# Shaping a minibinder against ribosomal RNA large subunit methyltransferase H

The target is ribosomal RNA large subunit methyltransferase H from an unclassified Anderseniella, possibly one domain of the protein. Its binding site combines a largely hydrophobic helical surface, edged with charged residues, and a neighboring loop.

Target sequence: MKLTIAAIGRMKAGPMAELVDTYAQRTRQVGRQAGISALNVVDFAESRKTSASARAAEEAALLIDAAPSGAVLIVLDERGKSFNTAEFAGIIKKELESGTQDLVFAVGGPDGHAPEIRKNARYMVSFGHMTWPHMLARVLLAEQIYRVVTILVNHPYHRD

Starting binder, 63 residues: SDAEVQREFLSILDLAENGRVAEAQRLAQAFLDRYGNNRENEQYARAAHVLFPLVPLYVKSAQ

Modelled complex:
Amino acid sequence: MKLTIAAIGRMKAGPMAELVDTYAQRTRQVGRQAGISALNVVDFAESRKTSASARAAEEAALLIDAAPSGAVLIVLDERGKSFNTAEFAGIIKKELESGTQDLVFAVGGPDGHAPEIRKNARYMVSFGHMTWPHMLARVLLAEQIYRVVTILVNHPYHRD
Amino acid sequence: SDAEVQREFLSILDLAENGRVAEAQRLAQAFLDRYGNNRENEQYARAAHVLFPLVPLYVKSAQ
């Protein structure tokens, strides 16, 4: 199964971008035993439309189009269900057992998500009880995915 | 209170990005001392563990 983070906002070169790449590489290395071959990160420029709703709608179309046919879409939204690490691991494990080929995590821009993306989501999830700036949410998601994959293969990175 | 903790967290990263790495490192340690054992706010401790190791790396970017 291939994992993809599809995110609104170009991350500039530097330590944050390198950390996201590090977690993507680690996820591939550790996840190979569990049938997880990659964590790809695709970003898109923020919409330049004049209204928040118009920006979010344009951005939603980009995120939906980033998901290949038959992909399962997980939308990160503060209004989604709050999941702990074990619950996230349960989602990934369930999709692996179902034969899902592509699992896509959608991270919105500063205006949040348009309603259209919710109609395409298999899961609507929140990342903790705090609203993170969208660039930091991407970094924390990449680490969370790596942590979940380490749980699936009993790697010592995660400790309860 | 959550908005206040988040603002403090973000200010530490902003200092590092603006080349004030030594100050950012001291504030990162103080943040962990204050919030790192807060069981109700484990996400602050986890986020700090993930993100604050970036702080010293900004020294190379600031030169």

Nothing here has been tested in the laboratory; all structures and outcomes are computed predictions.

The binder's third helix makes most of the starting contacts, running from the target loop around H129 and M130, across L140, to P15 and L19. Its first helix lies alongside. Each mutant is made from, and compared with, the best design so far, called the template.

## The third helix, from loop to tip

What happens when the starting binder takes Q6M/Q43F/R46W? The mutant ranks far worse. In the template, binder Q6 rests on target M130, Q43 hydrogen-bonds to the backbone of target H129, and R46 lies against the like-charged target R147. With hydrophobic side chains at all three positions, the binder can no longer be placed reliably. Lost hydrogen bonding or added bulk could be responsible, but no one substitution can be blamed.

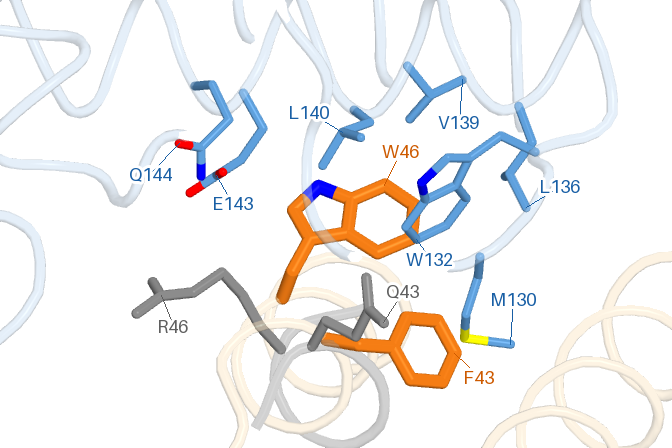
R46W and Q43F near target M130, W132, L140 and Q144, with old side chains gray, new ones orange and target residues blue. Throughout, dashed lines are the polar contacts of just the one model drawn; the discussion ignores those that don't recur across predictions.

How does V50E fare, in the middle of the third helix? It ranks worse. The valine sits against target L140 and E143, whereas the glutamate mutant has no dependable predicted arrangement. A carboxylate probably suits neither the greasy leucine nor the nearby acid.

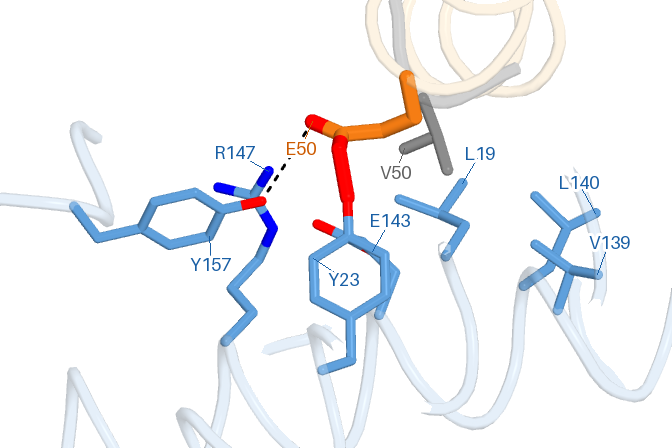
V50E among target V139, L140, E143 and R147.

What about Y58Q, near that helix's far end? This mutant ranks better and becomes the template. The tyrosine touches target P15, while the glutamine has no lasting partner. The whole binder shifts: its D2 reaches target H129 and M130, and its Q6 meets target W132. Binder L10 and L13 leave target P133 and L136, and binder R46 moves its charge away from target R147. The benefit may come from this repositioning.

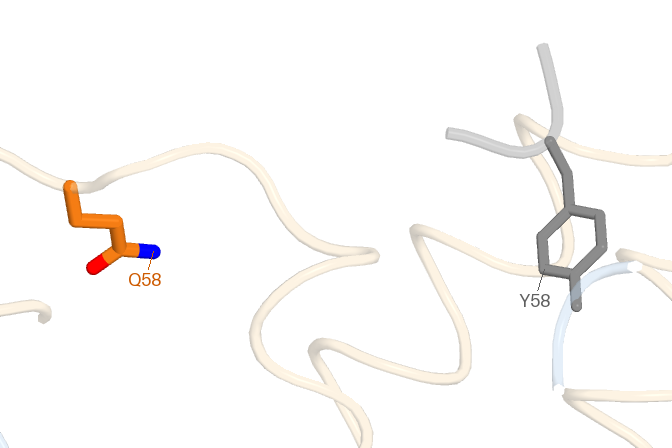
Y58Q, with the old binder laid onto the new pose and no target residue near enough to draw.

Where does Q43E/H49R/Q58Y lead? It ranks better, so all three substitutions carry forward, including the restored tyrosine. Binder E43 hydrogen-bonds to the backbone of target M130 as well as H129, and binder Y58 returns to target P15. Binder R49 stays against target R147 despite their like charges, losing the hydrogen bonds that H49 makes to target Y23 and R147. Elsewhere, binder L13 regains target L136 and V50 reaches target V139. The credit cannot be divided from this mutant alone.

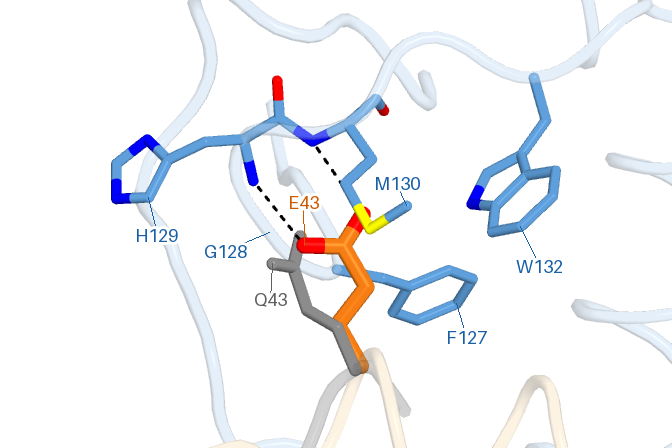
Q43E beside target F127, G128, H129, M130 and W132.

## Facing the target's helices

How does the new template respond to D2A/V50D/L57E? The result ranks far worse, and its position on the target is uncertain. Beforehand, binder D2 touches target M130, V50 nestles among target V139, L140 and E143, and L57 covers target P15, E18 and L19. Both new acids replace hydrophobic residues beside a target glutamate, a plausible cost, though D2A may contribute.

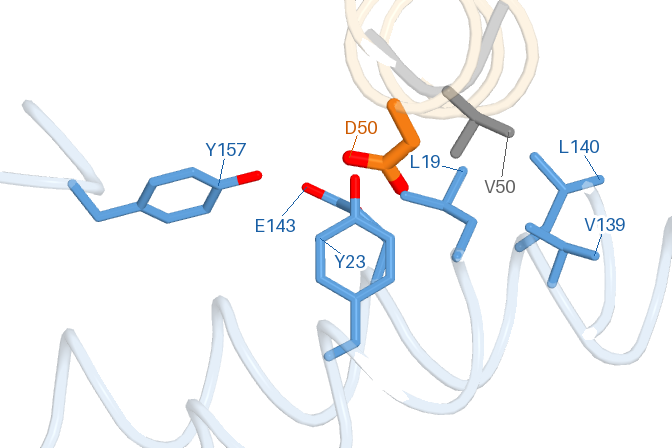
V50D laid onto the earlier design's pose, near target V139, L140 and E143.

What does L57D do by itself? It too ranks far worse. The leucine's contacts with target P15, E18 and L19 vanish, and the short aspartate finds no stable replacement. Farther along the helix, binder R46 loses target L140 and Q144, and R49 comes off target R147. This suggests that the leucine helps seat the whole helix.

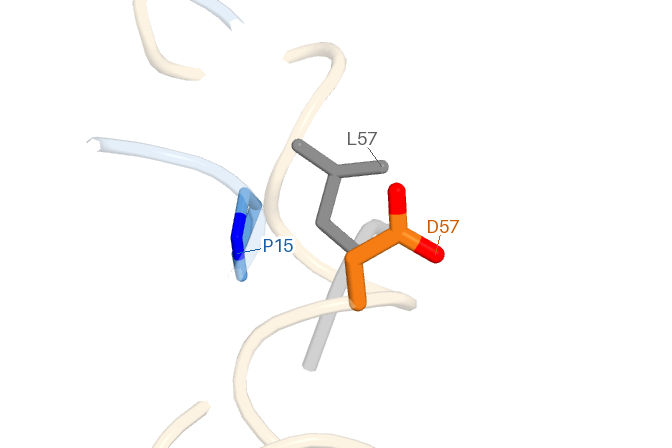
L57D near target P15, with the old binder laid onto the new pose.

And L13M, in the first helix? The mutant ranks worse. Leucine lies against target L136, while methionine only grazes target M16. Both are hydrophobic, so the difference probably lies in how well the branched leucine fits.

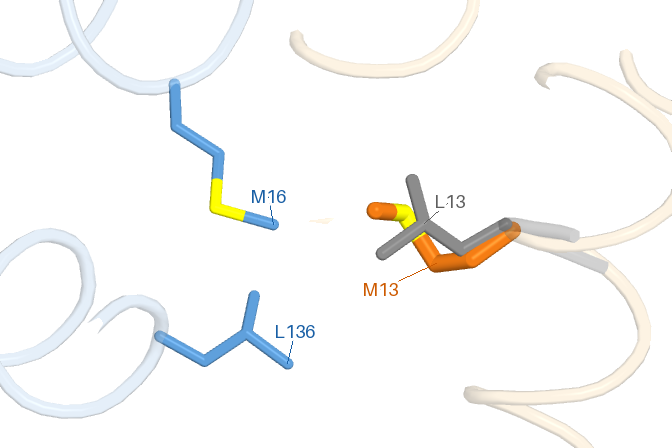
L13M beside target M16 and L136.

What follows from V50G? The design ranks far worse, with no trustworthy placement. Glycine has no side chain to fill the valine's place against target V139, L140 and E143, and it tends to destabilize helices. Together with the acidic replacements, this suggests that position 50 needs nonpolar bulk.

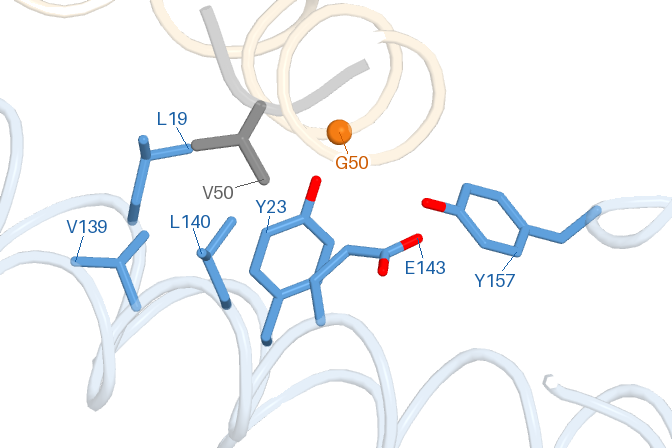
V50G among target L19, Y23, V139, L140 and E143.

## The loop and the helical patches beside it

How does E43L compare, early in the third helix? It ranks worse than the template. Leucine still lies against target G128 and M130 and adds F127, but it cannot make the glutamate's hydrogen bonds to the backbone of target H129 and M130. Those bonds seem to be worth more than the extra nonpolar contact.

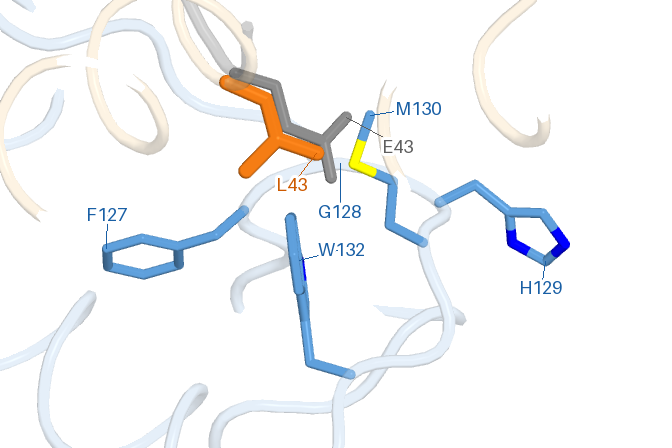
E43L against target F127, G128, H129 and M130.

What is the effect of L54E, three turns along? This one ranks far worse. The leucine sits on target P15, M16 and L19, and with glutamate there the prediction settles on no reliable complex. That patch is nonpolar, so it likely offers nothing to repay burying a charge.

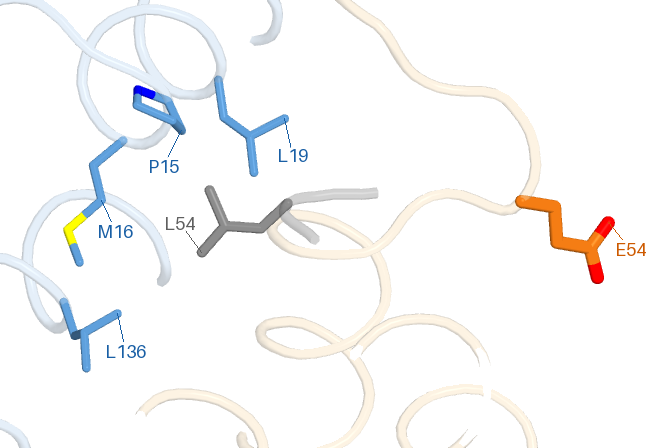
L54E laid onto the earlier design's pose, near target P15, M16, L19 and L136.

What comes of Q29R/E43Q/A47H? The combination ranks far worse. Binder position 29, in the second helix, has no persistent target contact either way. Binder H47 keeps the alanine's contact with target W132, hydrogen-bonds to it and reaches target L140. However, binder Q43 merely brushes the loop, and E42 loses target N84 and T85. The larger histidine may lever this end of the helix away, although its effect is not isolated.

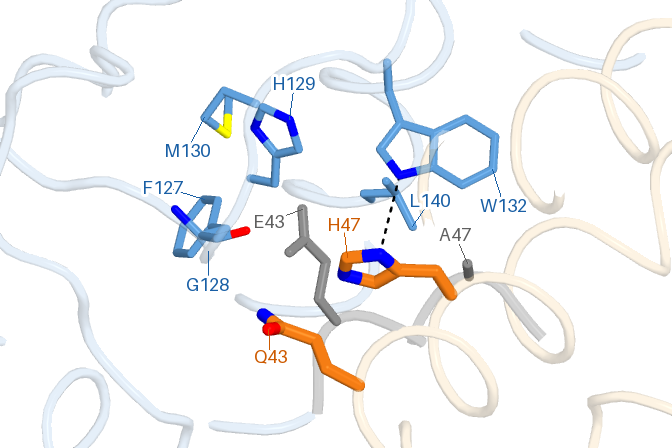
E43Q and A47H near target F127, G128, W132 and L140.

What, then, does E43Q do alone? It ranks about the same, and the template keeps E43. Glutamine preserves the contacts with target G128 and M130 and the hydrogen bonds to the loop backbone. Hydrogen bonding therefore appears to matter more here than charge. By inference, the previous mutant's fall involves its other substitutions, and Q43E alone is unlikely to explain the earlier gain.

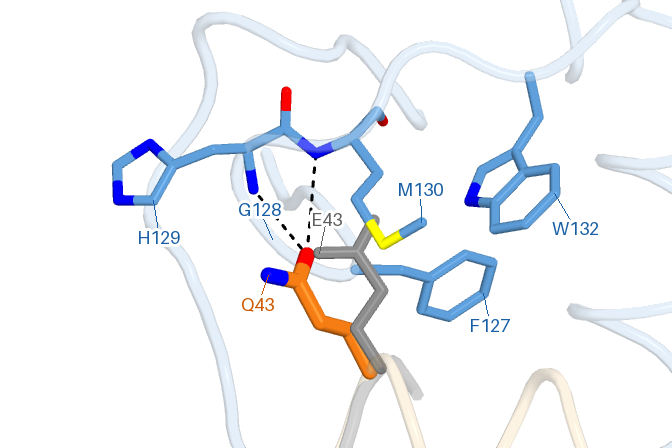
E43Q beside target G128, H129 and M130.

How about E43R/Y44G/Y58H? The mutant ranks far worse and cannot be positioned with any certainty. In the template, binder E43 bonds to the loop backbone, Y44 leans on target M130 and Y58 on target P15. Arginine's side chain cannot accept hydrogen bonds as glutamate's does, and glycine removes an aromatic ring. Either could hurt, as could the histidine.

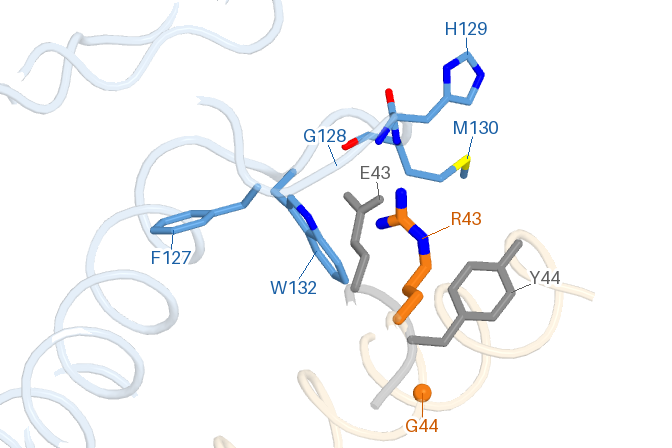
E43R and Y44G near target G128, H129, M130 and W132.

## Around target L136 and L19

Where does L13V stand? It ranks far worse, leaving the binding arrangement unresolved. Valine is shorter than the leucine that meets target L136, and less comfortable in a helix. Since methionine also falls behind, this position seems to need leucine's particular reach and shape.

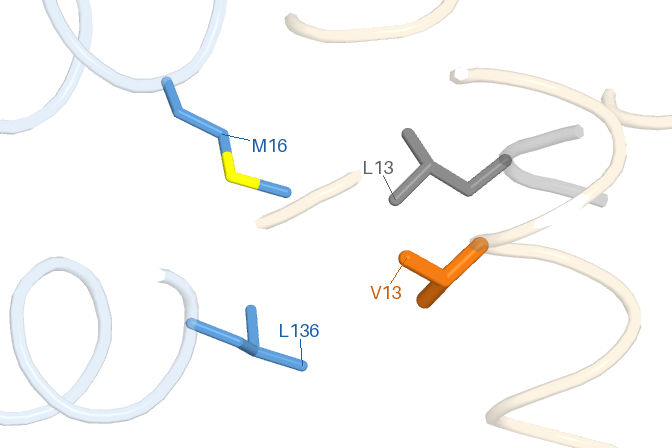
L13V near target M16 and L136.

What does Q6W/E42N/L54F bring? A far worse ranking, with no credible pose. In the template, binder Q6 touches target M130 and W132 and bonds to the T131 backbone. Binder E42 hydrogen-bonds to target T85, and L54 fits against target P15, M16 and L19. The aromatic rings may crowd their sites, and asparagine may be too short, but these effects cannot be separated.

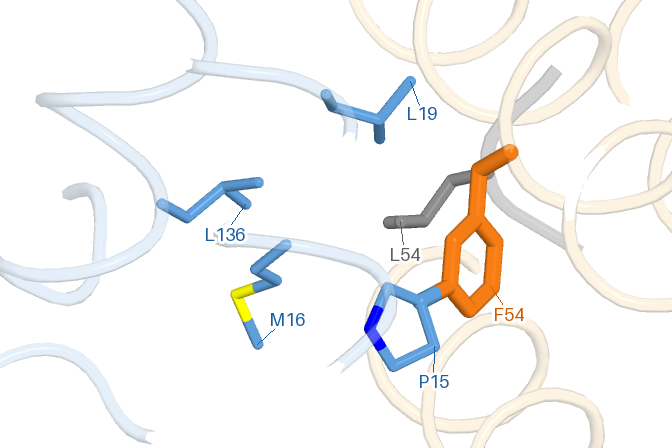
L54F among target P15, M16, L19 and L136.

And what of P53A, within the third helix? It ranks better and is kept. Alanine touches target L19 just as proline does, and binder V50 loses its contact with target V139, so the contacts do not explain the gain. One possibility is a more regular helix, since alanine supplies the backbone hydrogen-bond donor that proline lacks.

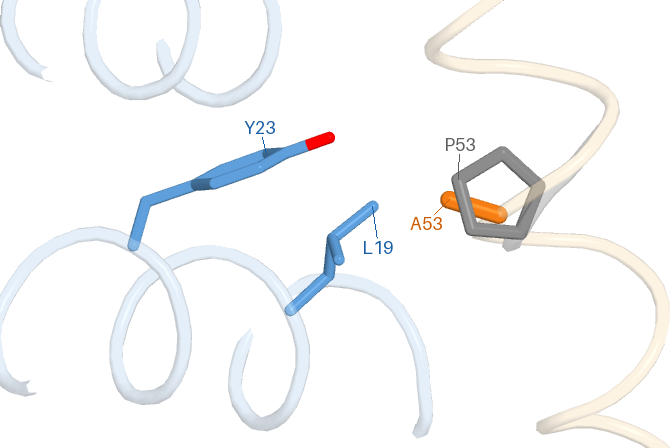
P53A beside target L19 and Y23.

## The whole interface

The best design overall is Q43E/H49R/P53A, which ranks far better than the starting binder and has a confidently predicted interface.

Its sequence: SDAEVQREFLSILDLAENGRVAEAQRLAQAFLDRYGNNRENEEYARAARVLFALVPLYVKSAQ

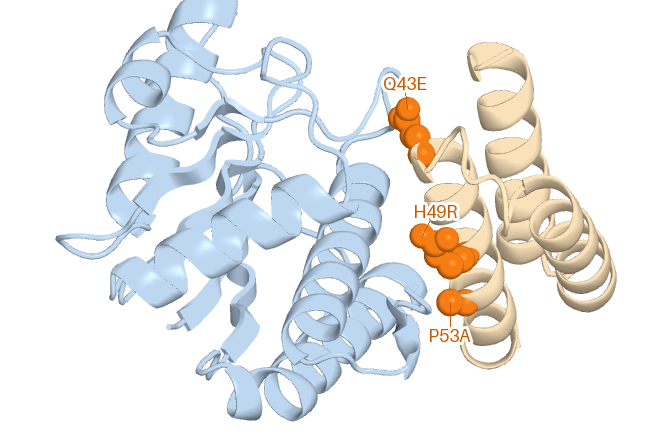
The final complex, with the target pale blue, the binder pale orange and the side chains that differ from the start as orange spheres.

The predictions favor well-fitted aliphatic side chains against this target's helices: binder V50 on target L140 and E143, L54 and L57 around target P15 and L19, and L13 on target L136. At the loop, they favor a hydrogen-bond acceptor, glutamate or glutamine, at binder position 43. Alanine is preferred to proline at 53.

Around this core, binder Q6, E42 and R46 hydrogen-bond to target T131, T85 and Q144 respectively, R49 forms a salt bridge with target E143, and the small A47 sits on target W132. None of these binder positions is tested alone, so their importance is less certain.

The changes to avoid, by the same predictions, are acids at binder positions 50, 54 and 57, glycine at 50, leucine at 43, and even the conservative methionine or valine at 13.